A loop tryptophan, two places along the chain from a glutamate, was the landmark of the site on this target, a ParB/Sulfiredoxin domain-containing protein from Elizabethkingia. The site also held a second tryptophan, several histidines and charged side chains of both signs, many of them on loops.

Target sequence: MENNLNTDFYKNLIDFIKNNDHEFFTTHTKICYSIVERIHRRVLDGHGAKFGAIKVDYKNKLIVDGNHRFIAYKLAGFDFETINWSKNHCDPYRNISDFMIVTDEDWDINNEENKKYCNDDFLKDL

The starting design was an 86-residue minibinder that met the target mainly through its second helix, with a smaller patch on its first.

Starting sequence: SLIEAAERAEGIAAFLKRIADALNKAKALLNDLEDEVKKASGDEELVKEVEEFVAQATSQLSYDIEKLQEYRHDLRQIARKLREEA

The predicted pose of the binder on its target:
């Protein structure tokens, strides 16, 4: 199965999401396991700086863009950059602890533009 | 019928995948535009304007794409439940 779970990583992911007081809100309800795991592996392989800054609305304490990267960076202990970015929607804010972890499909598996890294605002040269 | 409803939910999810794919292509094209302008133009003000536009547009597209993936998951779960009831 394409979305095979790494048991140790999955346990750490669940623990991180559920058992921490997260500084930032999200407007999404789900996180894709495959995307987080892929980014985490790439960060551990030394490619973390190539994913770009996470866009955060500091006034509202909201991740505007980069939920998967945020989680992967935190799990890897990677010191990542953020950039202030005004929110561009009216959706309700949600706690990161309320994410449902989706394991049944890799949202990016057949995306030719993102096939390497899933969230490639900057990954064109890899 | 429950099966017909499941098939409709699955069809909607498939259609949302095609929309998400198209939005990802739009992001790639916007990034290509930014790269081309940065290479070709000596007008620093224009380059900054393009960079800001592409950053804003691709951020909005990324948000929309993730929402579509969430809706696809919901629809697939609805279809699964409908088929289990049938």
């Amino acid at each position: 199965m394409e979305n095979n779970l790494n048991t140790d990583f999955y346990k750490n992911l669940i623990d991180f999401i559920k058992n921490n007081d997260h500084e930032f809100f999200t407007t999404h309800t789900k996180i894709c396991y495959s995307i987080v795991e892929r980014i985490h592996r790439r960060v551990l392989d030394g490619h973390g700086a190539k994913f770009g800054a996470i866009k955060v609305d500091y006034k509202n304490k909201l991740i505007v863009d980069g939920n998967h990267r945020f989680i992967a960076y935190k799990l890897a202990g990677f010191d990542f950059e953020t950039i202030n970015w005004s929110k561009n929607h009216c959706d309700p804010y949600r706690n990161i602890s309320d994410f449902m972890i989706v394991t049944d499909e890799d949202w990016d598996i057949n995306n030719e533009e993102n096939k390497k890294y899933c969230n490639d605002d900057f990954l064109k040269d890899l | 019928s429950l099966i017909e409803a499941a098939e409709r939910a699955e069809g909607i999810a498939a259609f949302l995948k095609r929309i998400a794919d198209a939005l990802n292509k739009a992001k790639a094209l916007l990034n290509d535009l930014e790269d081309e302008v940065k290479k070709a133009s000596g007008d620093e003000e224009l380059v900054k304007e393009v960079e800001e536009f592409v950053a804003q547009a691709t951020s909005q597209l990324s948000y929309d794409i993730e929402k579509l993936q969430e809706y696809r998951h919901d629809l697939r779960q609805i279809a699964r439940k409908l088929r289990e009831e049938a």

All structures and all shifts in binding described here were computed, and none was checked by experiment. Each trial made substitutions in the template, meaning the best design up to that point.

Trial 1 made K67H+E70D on the second helix. The binder's Lys67 had hydrogen-bonded to the backbone of target Thr27 and rested against His28, while its Glu70 had bonded to target His28 and Thr29 and to the backbone of Thr29 and Lys30. With these substitutions, the complex was predicted to form less readily. No reliable pose emerged. Aspartate kept the charge but was one carbon shorter, so it may have fallen short of those partners.

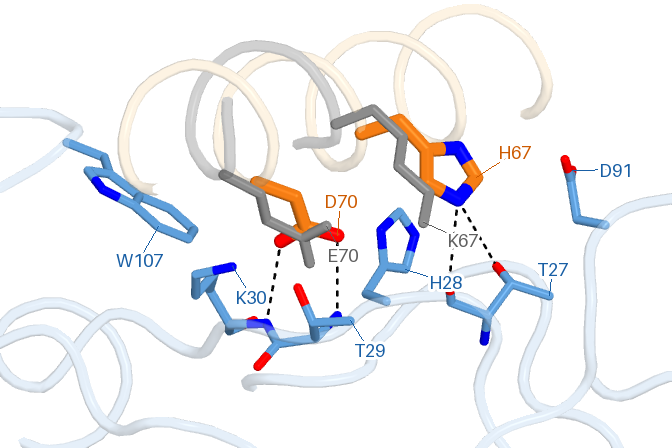
K67H+E70D near target Thr27, His28, Thr29 and Lys30, with old side chains in gray, new ones in orange and target residues in blue. These views use one predicted model apiece and draw its polar contacts as dashes; the discussion ignores those that don't recur across predictions.

Trial 2, S59H+E70D, paired the same shortening with a change at binder Ser59, which had lain against target Lys55 and Trp85. The predicted effect on binding was detrimental, and the variant could not be placed with confidence. Suspicion fell on the recurring Asp70, although a histidine ring might also have crowded the serine's space.

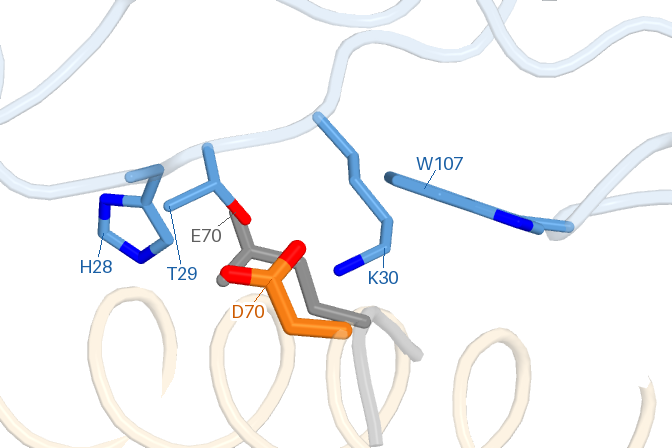
E70D beside target His28, Thr29, Lys30 and Trp107.

Trial 3 was K27I+H73R. Binder Lys27, on the first helix, had no lasting contact, whereas His73, on the second, had sat against the target's strand residues Lys30, Met100 and Val102. Computed affinity stood far below that of the template. There was no trustworthy pose, but a long, positive arginine would plausibly have been a poor fit beside a lysine and two nonpolar side chains.

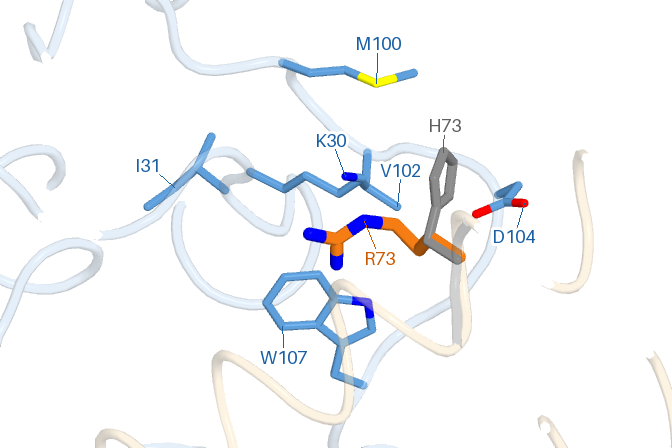
H73R laid onto the template's pose, among target Lys30, Met100 and Val102.

Trial 4, N24T+K67H, replaced binder Asn24, a first-helix hydrogen-bond partner of target Asn111 and Asn114, along with the lysine beside target Thr27. Predicted affinity fell. Binder Thr24 lost both bonds and leaned on target Glu113, while His67 kept the backbone bond and added one to target His28. Elsewhere, binder Tyr63 reached target Thr27, and binder Arg80 paired with target Asp104. The lost asparagine bonds may have outweighed these additions, though His67 could have shared the blame.

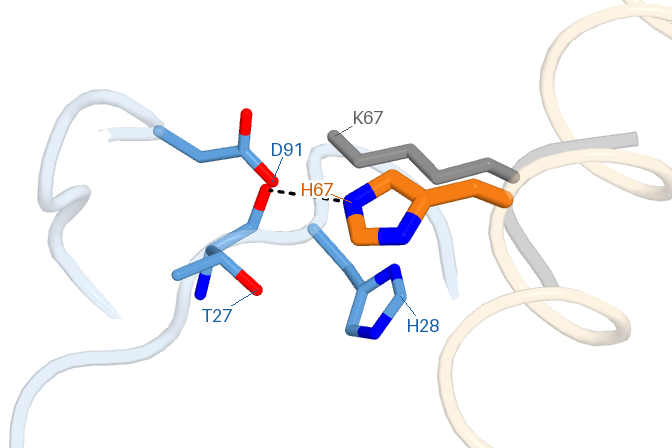
K67H beside target Thr27, His28 and Asp91.

Trial 5 made N31G+Y63L. Binder Asn31 had no steady partner, but Tyr63, on the second helix, had touched target His28 and His89 and hydrogen-bonded to Asp91. The modelled consequence for complex formation was a loss, with the pose left uncertain. Leucine offered neither a ring for the histidines nor a hydroxyl for the aspartate, and glycine may also have loosened the first helix.

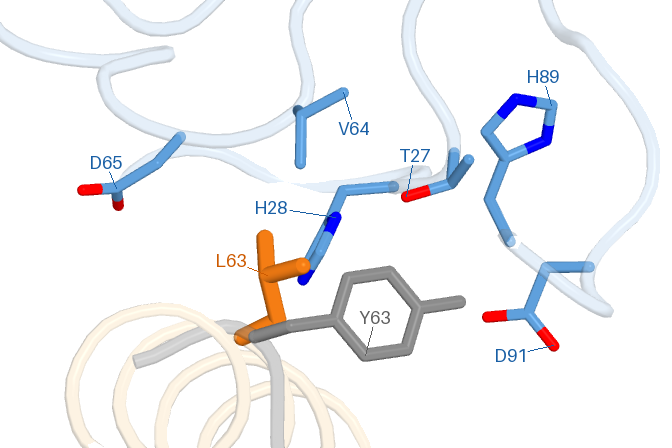
Y63L among target His28, His89 and Asp91.

Trial 6, D32G+E70R, changed binder Asp32, then without a regular contact, and the glutamate that had bonded to the target from His28 to Lys30. The complex was predicted to form far less readily. No dependable structure was obtained. The charge reversal was the likelier cause, since arginine could not accept hydrogen bonds as glutamate did and would have brought positive charge toward target Lys30.

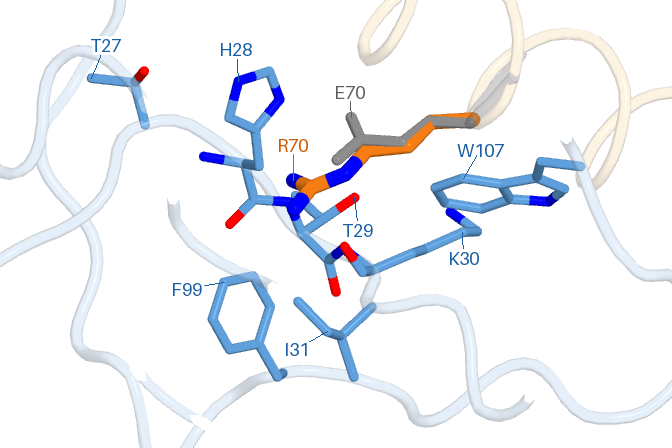
E70R laid onto the template's pose, near target His28, Thr29 and Lys30.

Trial 7, Y63R+K67N, altered two binder residues a helical turn apart that had together covered target Thr27, His28, His89 and Asp91. The computed effect on binding was strongly detrimental, and the new contacts remained unresolved. As with leucine, losing the tyrosine ring may have mattered, and the short asparagine might have missed the target backbone that lysine had reached.

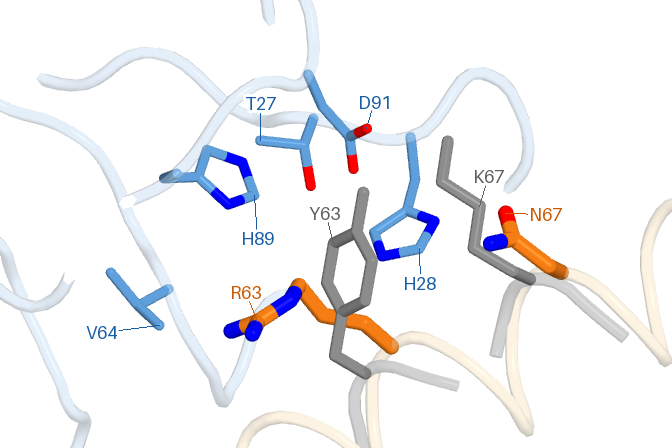
Y63R+K67N beside target Thr27, His28, His89 and Asp91.

Trial 8 was K25R+Q69M. Binder Lys25 had rested on target Glu113, and binder Gln69 had lain against target Trp107 while bonding to its backbone. Predicted affinity stood about level with that of the template, which was retained. Arg25 held no steady contact, Met69 kept only the packing, and binder Tyr63 gained a hydrogen bond to target Thr27. The bond to the tryptophan's backbone therefore seemed dispensable, or at least replaceable.

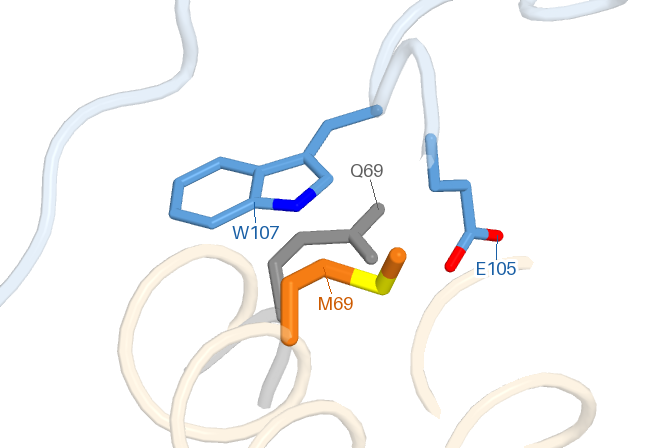
Q69M next to target Glu105 and Trp107.

Trial 9, K67H+Q69I, replaced the binder side chains that had bonded to the backbone at target Thr27 and Trp107. Modelled affinity fell, and no convincing pose was found. His67 had now appeared in three variants predicted to bind more weakly, though never alone. Isoleucine, which branches close to the backbone, might also have fitted the tryptophan less well than flexible methionine.

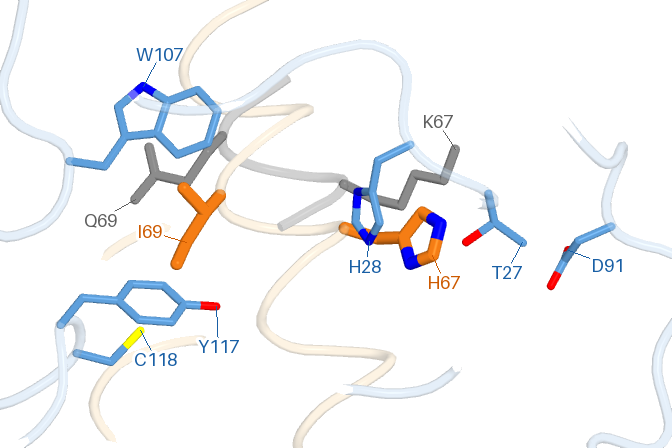
K67H+Q69I with target Thr27, His28 and Trp107.

Trial 10 made Q56F+R76A, toward opposite ends of the second helix's binding face. Binder Gln56 had touched target Trp85, and binder Arg76 had formed salt bridges with target Asp104 and Glu105. The predicted consequence was a loss in complex formation. Phe56 still lay against the tryptophan, but Ala76 reached nothing consistently, making the missing salt bridges the simplest explanation.

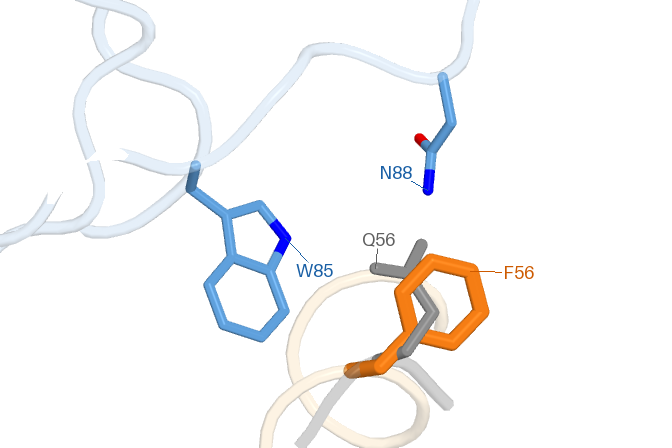
Q56F beside target Trp85 and Asn88.

Trial 11, A28G+R76E, changed the same arginine together with binder Ala28, which had sat against target Glu113. The complex was expected to form less readily, and its geometry could not be settled. Glutamate would probably have been repelled by target Asp104 and Glu105, consistent with that loop preferring a positive partner, although glycine may have cost packing and helix stability too.

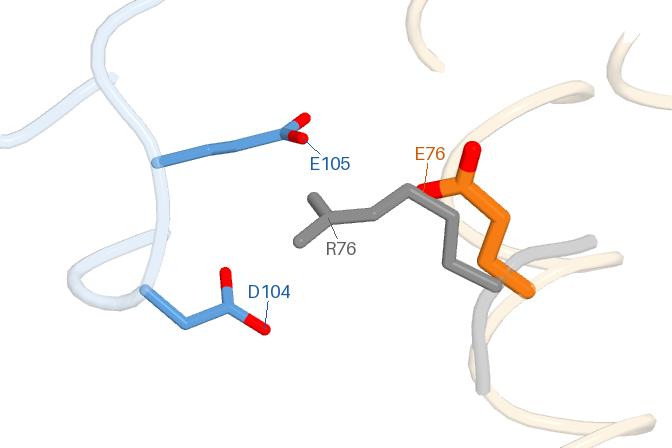
R76E facing target Asp104 and Glu105.

Trial 12, E70R+R76G, replaced both the binder glutamate beside target His28 and Lys30 and the arginine at the target's acidic loop. The predicted effect on binding was severely detrimental. No credible pose was available to explain it. Both variants carrying Arg70 had fared very badly despite different companion substitutions, which pointed to that charge reversal.

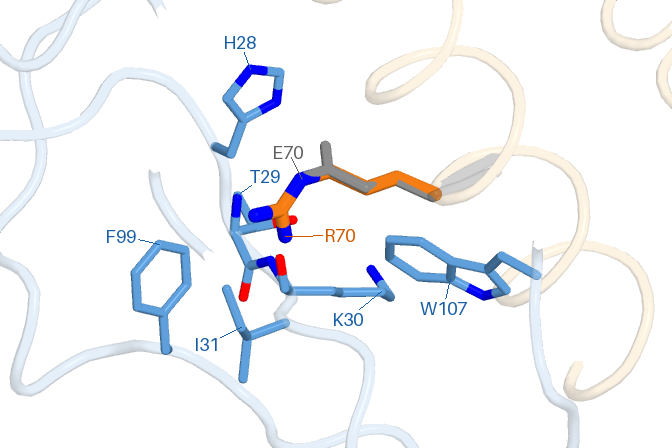
E70R superimposed on the template's pose, with target His28, Thr29, Lys30 and Trp107.

Trial 13 was N24Q+Q56M. Binder Asn24 had bonded to target Asn111 and Asn114, and binder Gln56 had leaned on target Trp85. Computed affinity stood roughly level with that of the template, still the starting design. Gln24 touched both asparagines without hydrogen bonds, and Met56 only grazed the tryptophan. The Asn24 bonds thus looked inessential, shifting suspicion in trial 4 toward His67 or threonine's branched shape.

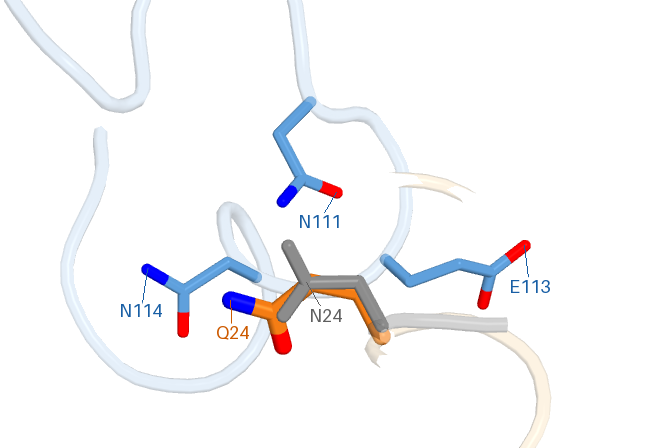
N24Q near target Asn111, Glu113 and Asn114.

Trial 14, N31W+Q69H, changed the unengaged Asn31 on the binder's first helix and the glutamine lying on target Trp107. Predicted affinity rose, and the variant became the template. Binder Trp31 settled against target Tyr117, while His69 stayed on the target tryptophan without the backbone bond. The large ring probably helped by spanning a gap that asparagine could not, although neither substitution was tested alone.

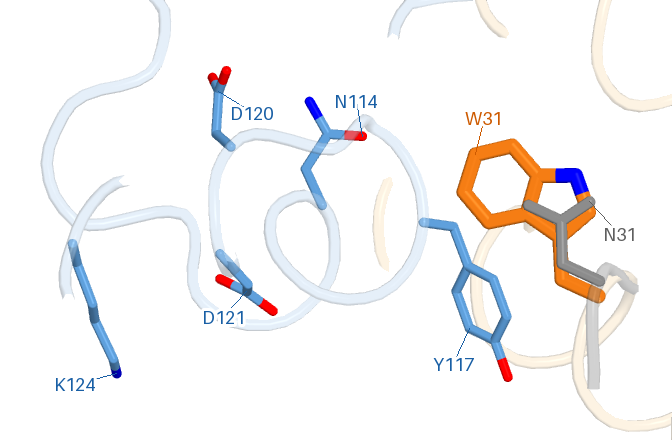
N31W with target Asn114, Tyr117 and Asp120.

Trial 15 made E66D+H69N in this new template, where binder Glu66 had touched target His28 and binder His69 had touched target Trp107. The modelled consequence for complex formation was no appreciable difference, and the template was kept. Both smaller side chains preserved those contacts. Position 69 apparently needed no ring, which indirectly favored Trp31 as the source of the preceding gain.

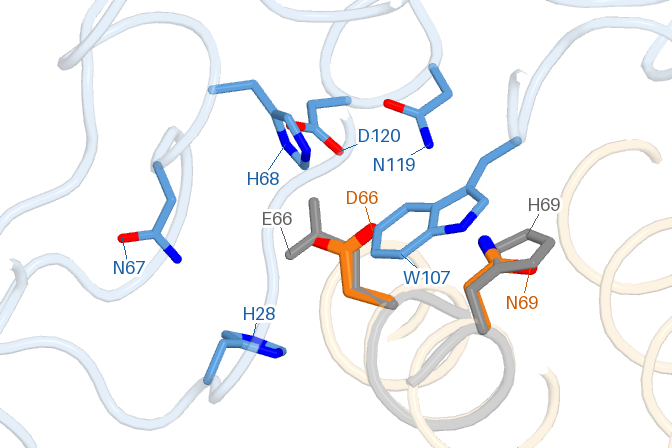
E66D+H69N near target His28, His68 and Trp107.

Trial 16 was D32F+E70Q. In the template, binder Asp32 had come to rest on target Tyr117, and binder Glu70 still held target His28, Thr29 and Lys30. The complex was predicted to form less readily. Phe32 found no stable partner, and Gln70 kept the bonds to the target backbone but lost those to the His28 and Thr29 side chains. A neutral amide seemed an incomplete substitute for the carboxylate, though the lost tyrosine contact may have contributed.

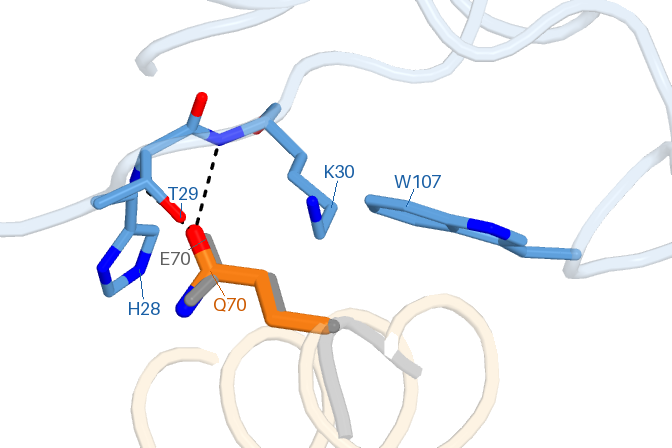
E70Q beside target His28, Thr29 and Lys30.

Trial 17, S59T+Q60D, changed neighbors on the binder's second helix. Ser59 had lain against target Lys55 and Trp85, and Gln60 had hydrogen-bonded to target Asn88. The predicted effect on binding was favorable, and both substitutions joined the template. Thr59 kept its neighbors, bonded to target Lys55 and also touched Asp65, whereas Asp60 had no persistent contact in this model. Threonine's extra methyl group may have filled a small space, one perhaps too tight for the histidine tried earlier.

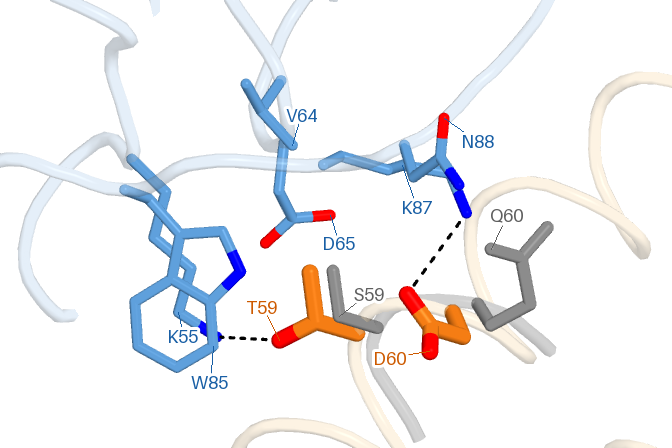
S59T+Q60D among target Lys55, Asp65, Trp85 and Asn88.

Trial 18 made S62R+E66H in the middle of the same helix. Binder Ser62 had only brushed target Asp65, and binder Glu66 had made glancing contact with target His28, Asn67 and His68. Computed affinity stood above that of the template, and this variant took its place. Arg62 formed salt bridges with target Asp65 and Asp120, despite the nearby positive charge of Lys55. His66 fitted against target His28 and Trp107 and bonded to the Lys30 backbone, and binder Asp32 again touched target Tyr117. Either substitution could have supplied the gain, since each turned a marginal contact into a substantial one.

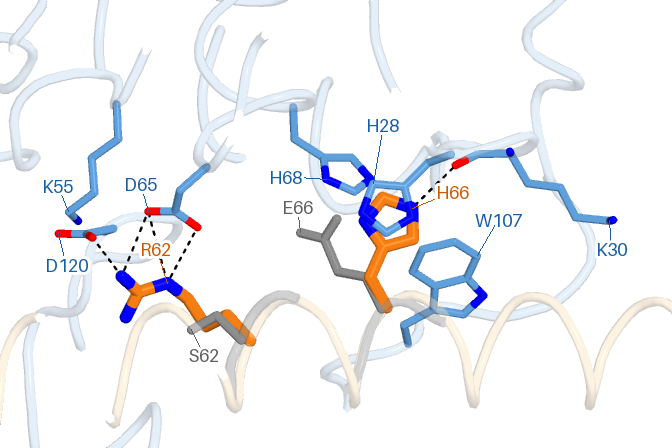
S62R+E66H with target His28, Lys30, Lys55, Asp65, Trp107 and Asp120.

Trial 19, N24R+A28F, fell on the first helix. Binder Asn24 had bonded to target Asn111 and touched Glu113, and binder Ala28 had sat against target Glu113 and Tyr117. Predicted affinity stayed about where it was, so the template was unchanged. Arg24 formed a salt bridge with target Asp108, Phe28 kept alanine's partners, and binder Lys25 paired with target Glu113. The new charge pairs may merely have offset the contacts given up.

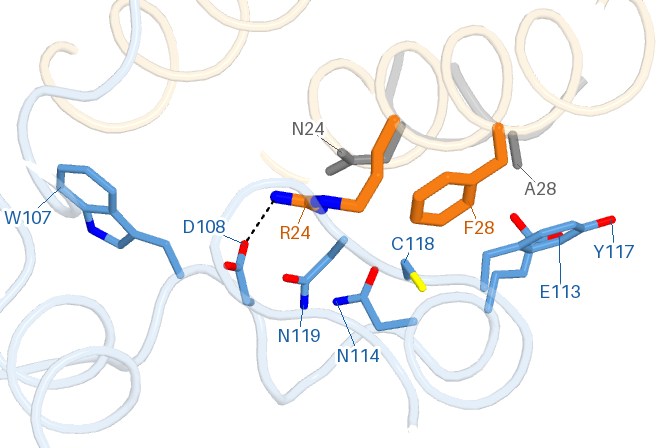
N24R+A28F near target Asp108, Glu113 and Tyr117.

The best design overall was the one from trial 18, carrying N31W+S59T+Q60D+S62R+E66H+Q69H, and it was predicted to bind far better than the start. In its model, binder Asp60 did hydrogen-bond to target Asn88, and binder Asp32 and Lys67 formed salt bridges with target Lys116 and Asp91, respectively.

Final sequence: SLIEAAERAEGIAAFLKRIADALNKAKALLWDLEDEVKKASGDEELVKEVEEFVAQATTDLRYDIHKLHEYRHDLRQIARKLREEA

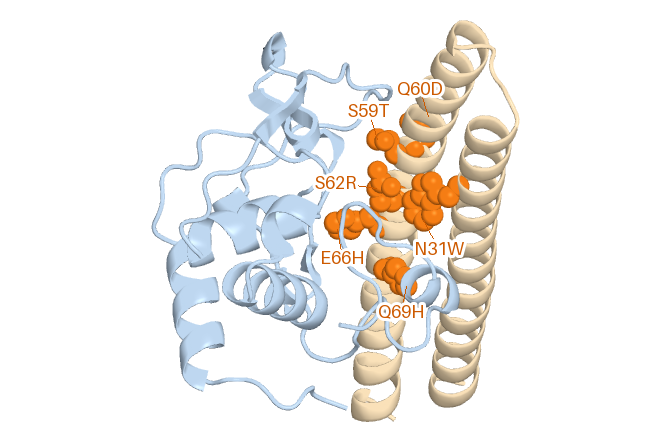
The whole final complex, with the target in pale blue, the binder in pale orange and side chains that differ from the start as orange spheres.

Because substitutions always came in pairs, the preferences of single positions remained inferences. At the center of the binder's second helix, the predictions favored a full-length glutamate at 70 for target His28 through Lys30, tyrosine at 63 for target His28, His89 and Asp91, lysine at 67 for the target's Thr27 backbone, and histidine at 73 against the target's strands. They favored arginine opposite the target's acidic pairs, at 76 for Asp104 and Glu105 and at 62 for Asp65 and Asp120. Predicted gains accompanied fuller contact at lightly used binder positions, including threonine at 59, histidine at 66 and a first-helix tryptophan at 31 against target Tyr117.

Binder positions 24, 25, 28, 56 and 69 each tolerated some change. The predictions ran most strongly against variants with arginine at 63, 70 or 73, and also against those that shortened or neutralized Glu70, put leucine at 63, replaced Lys67, removed the positive charge at 76 or placed glycine within the helices.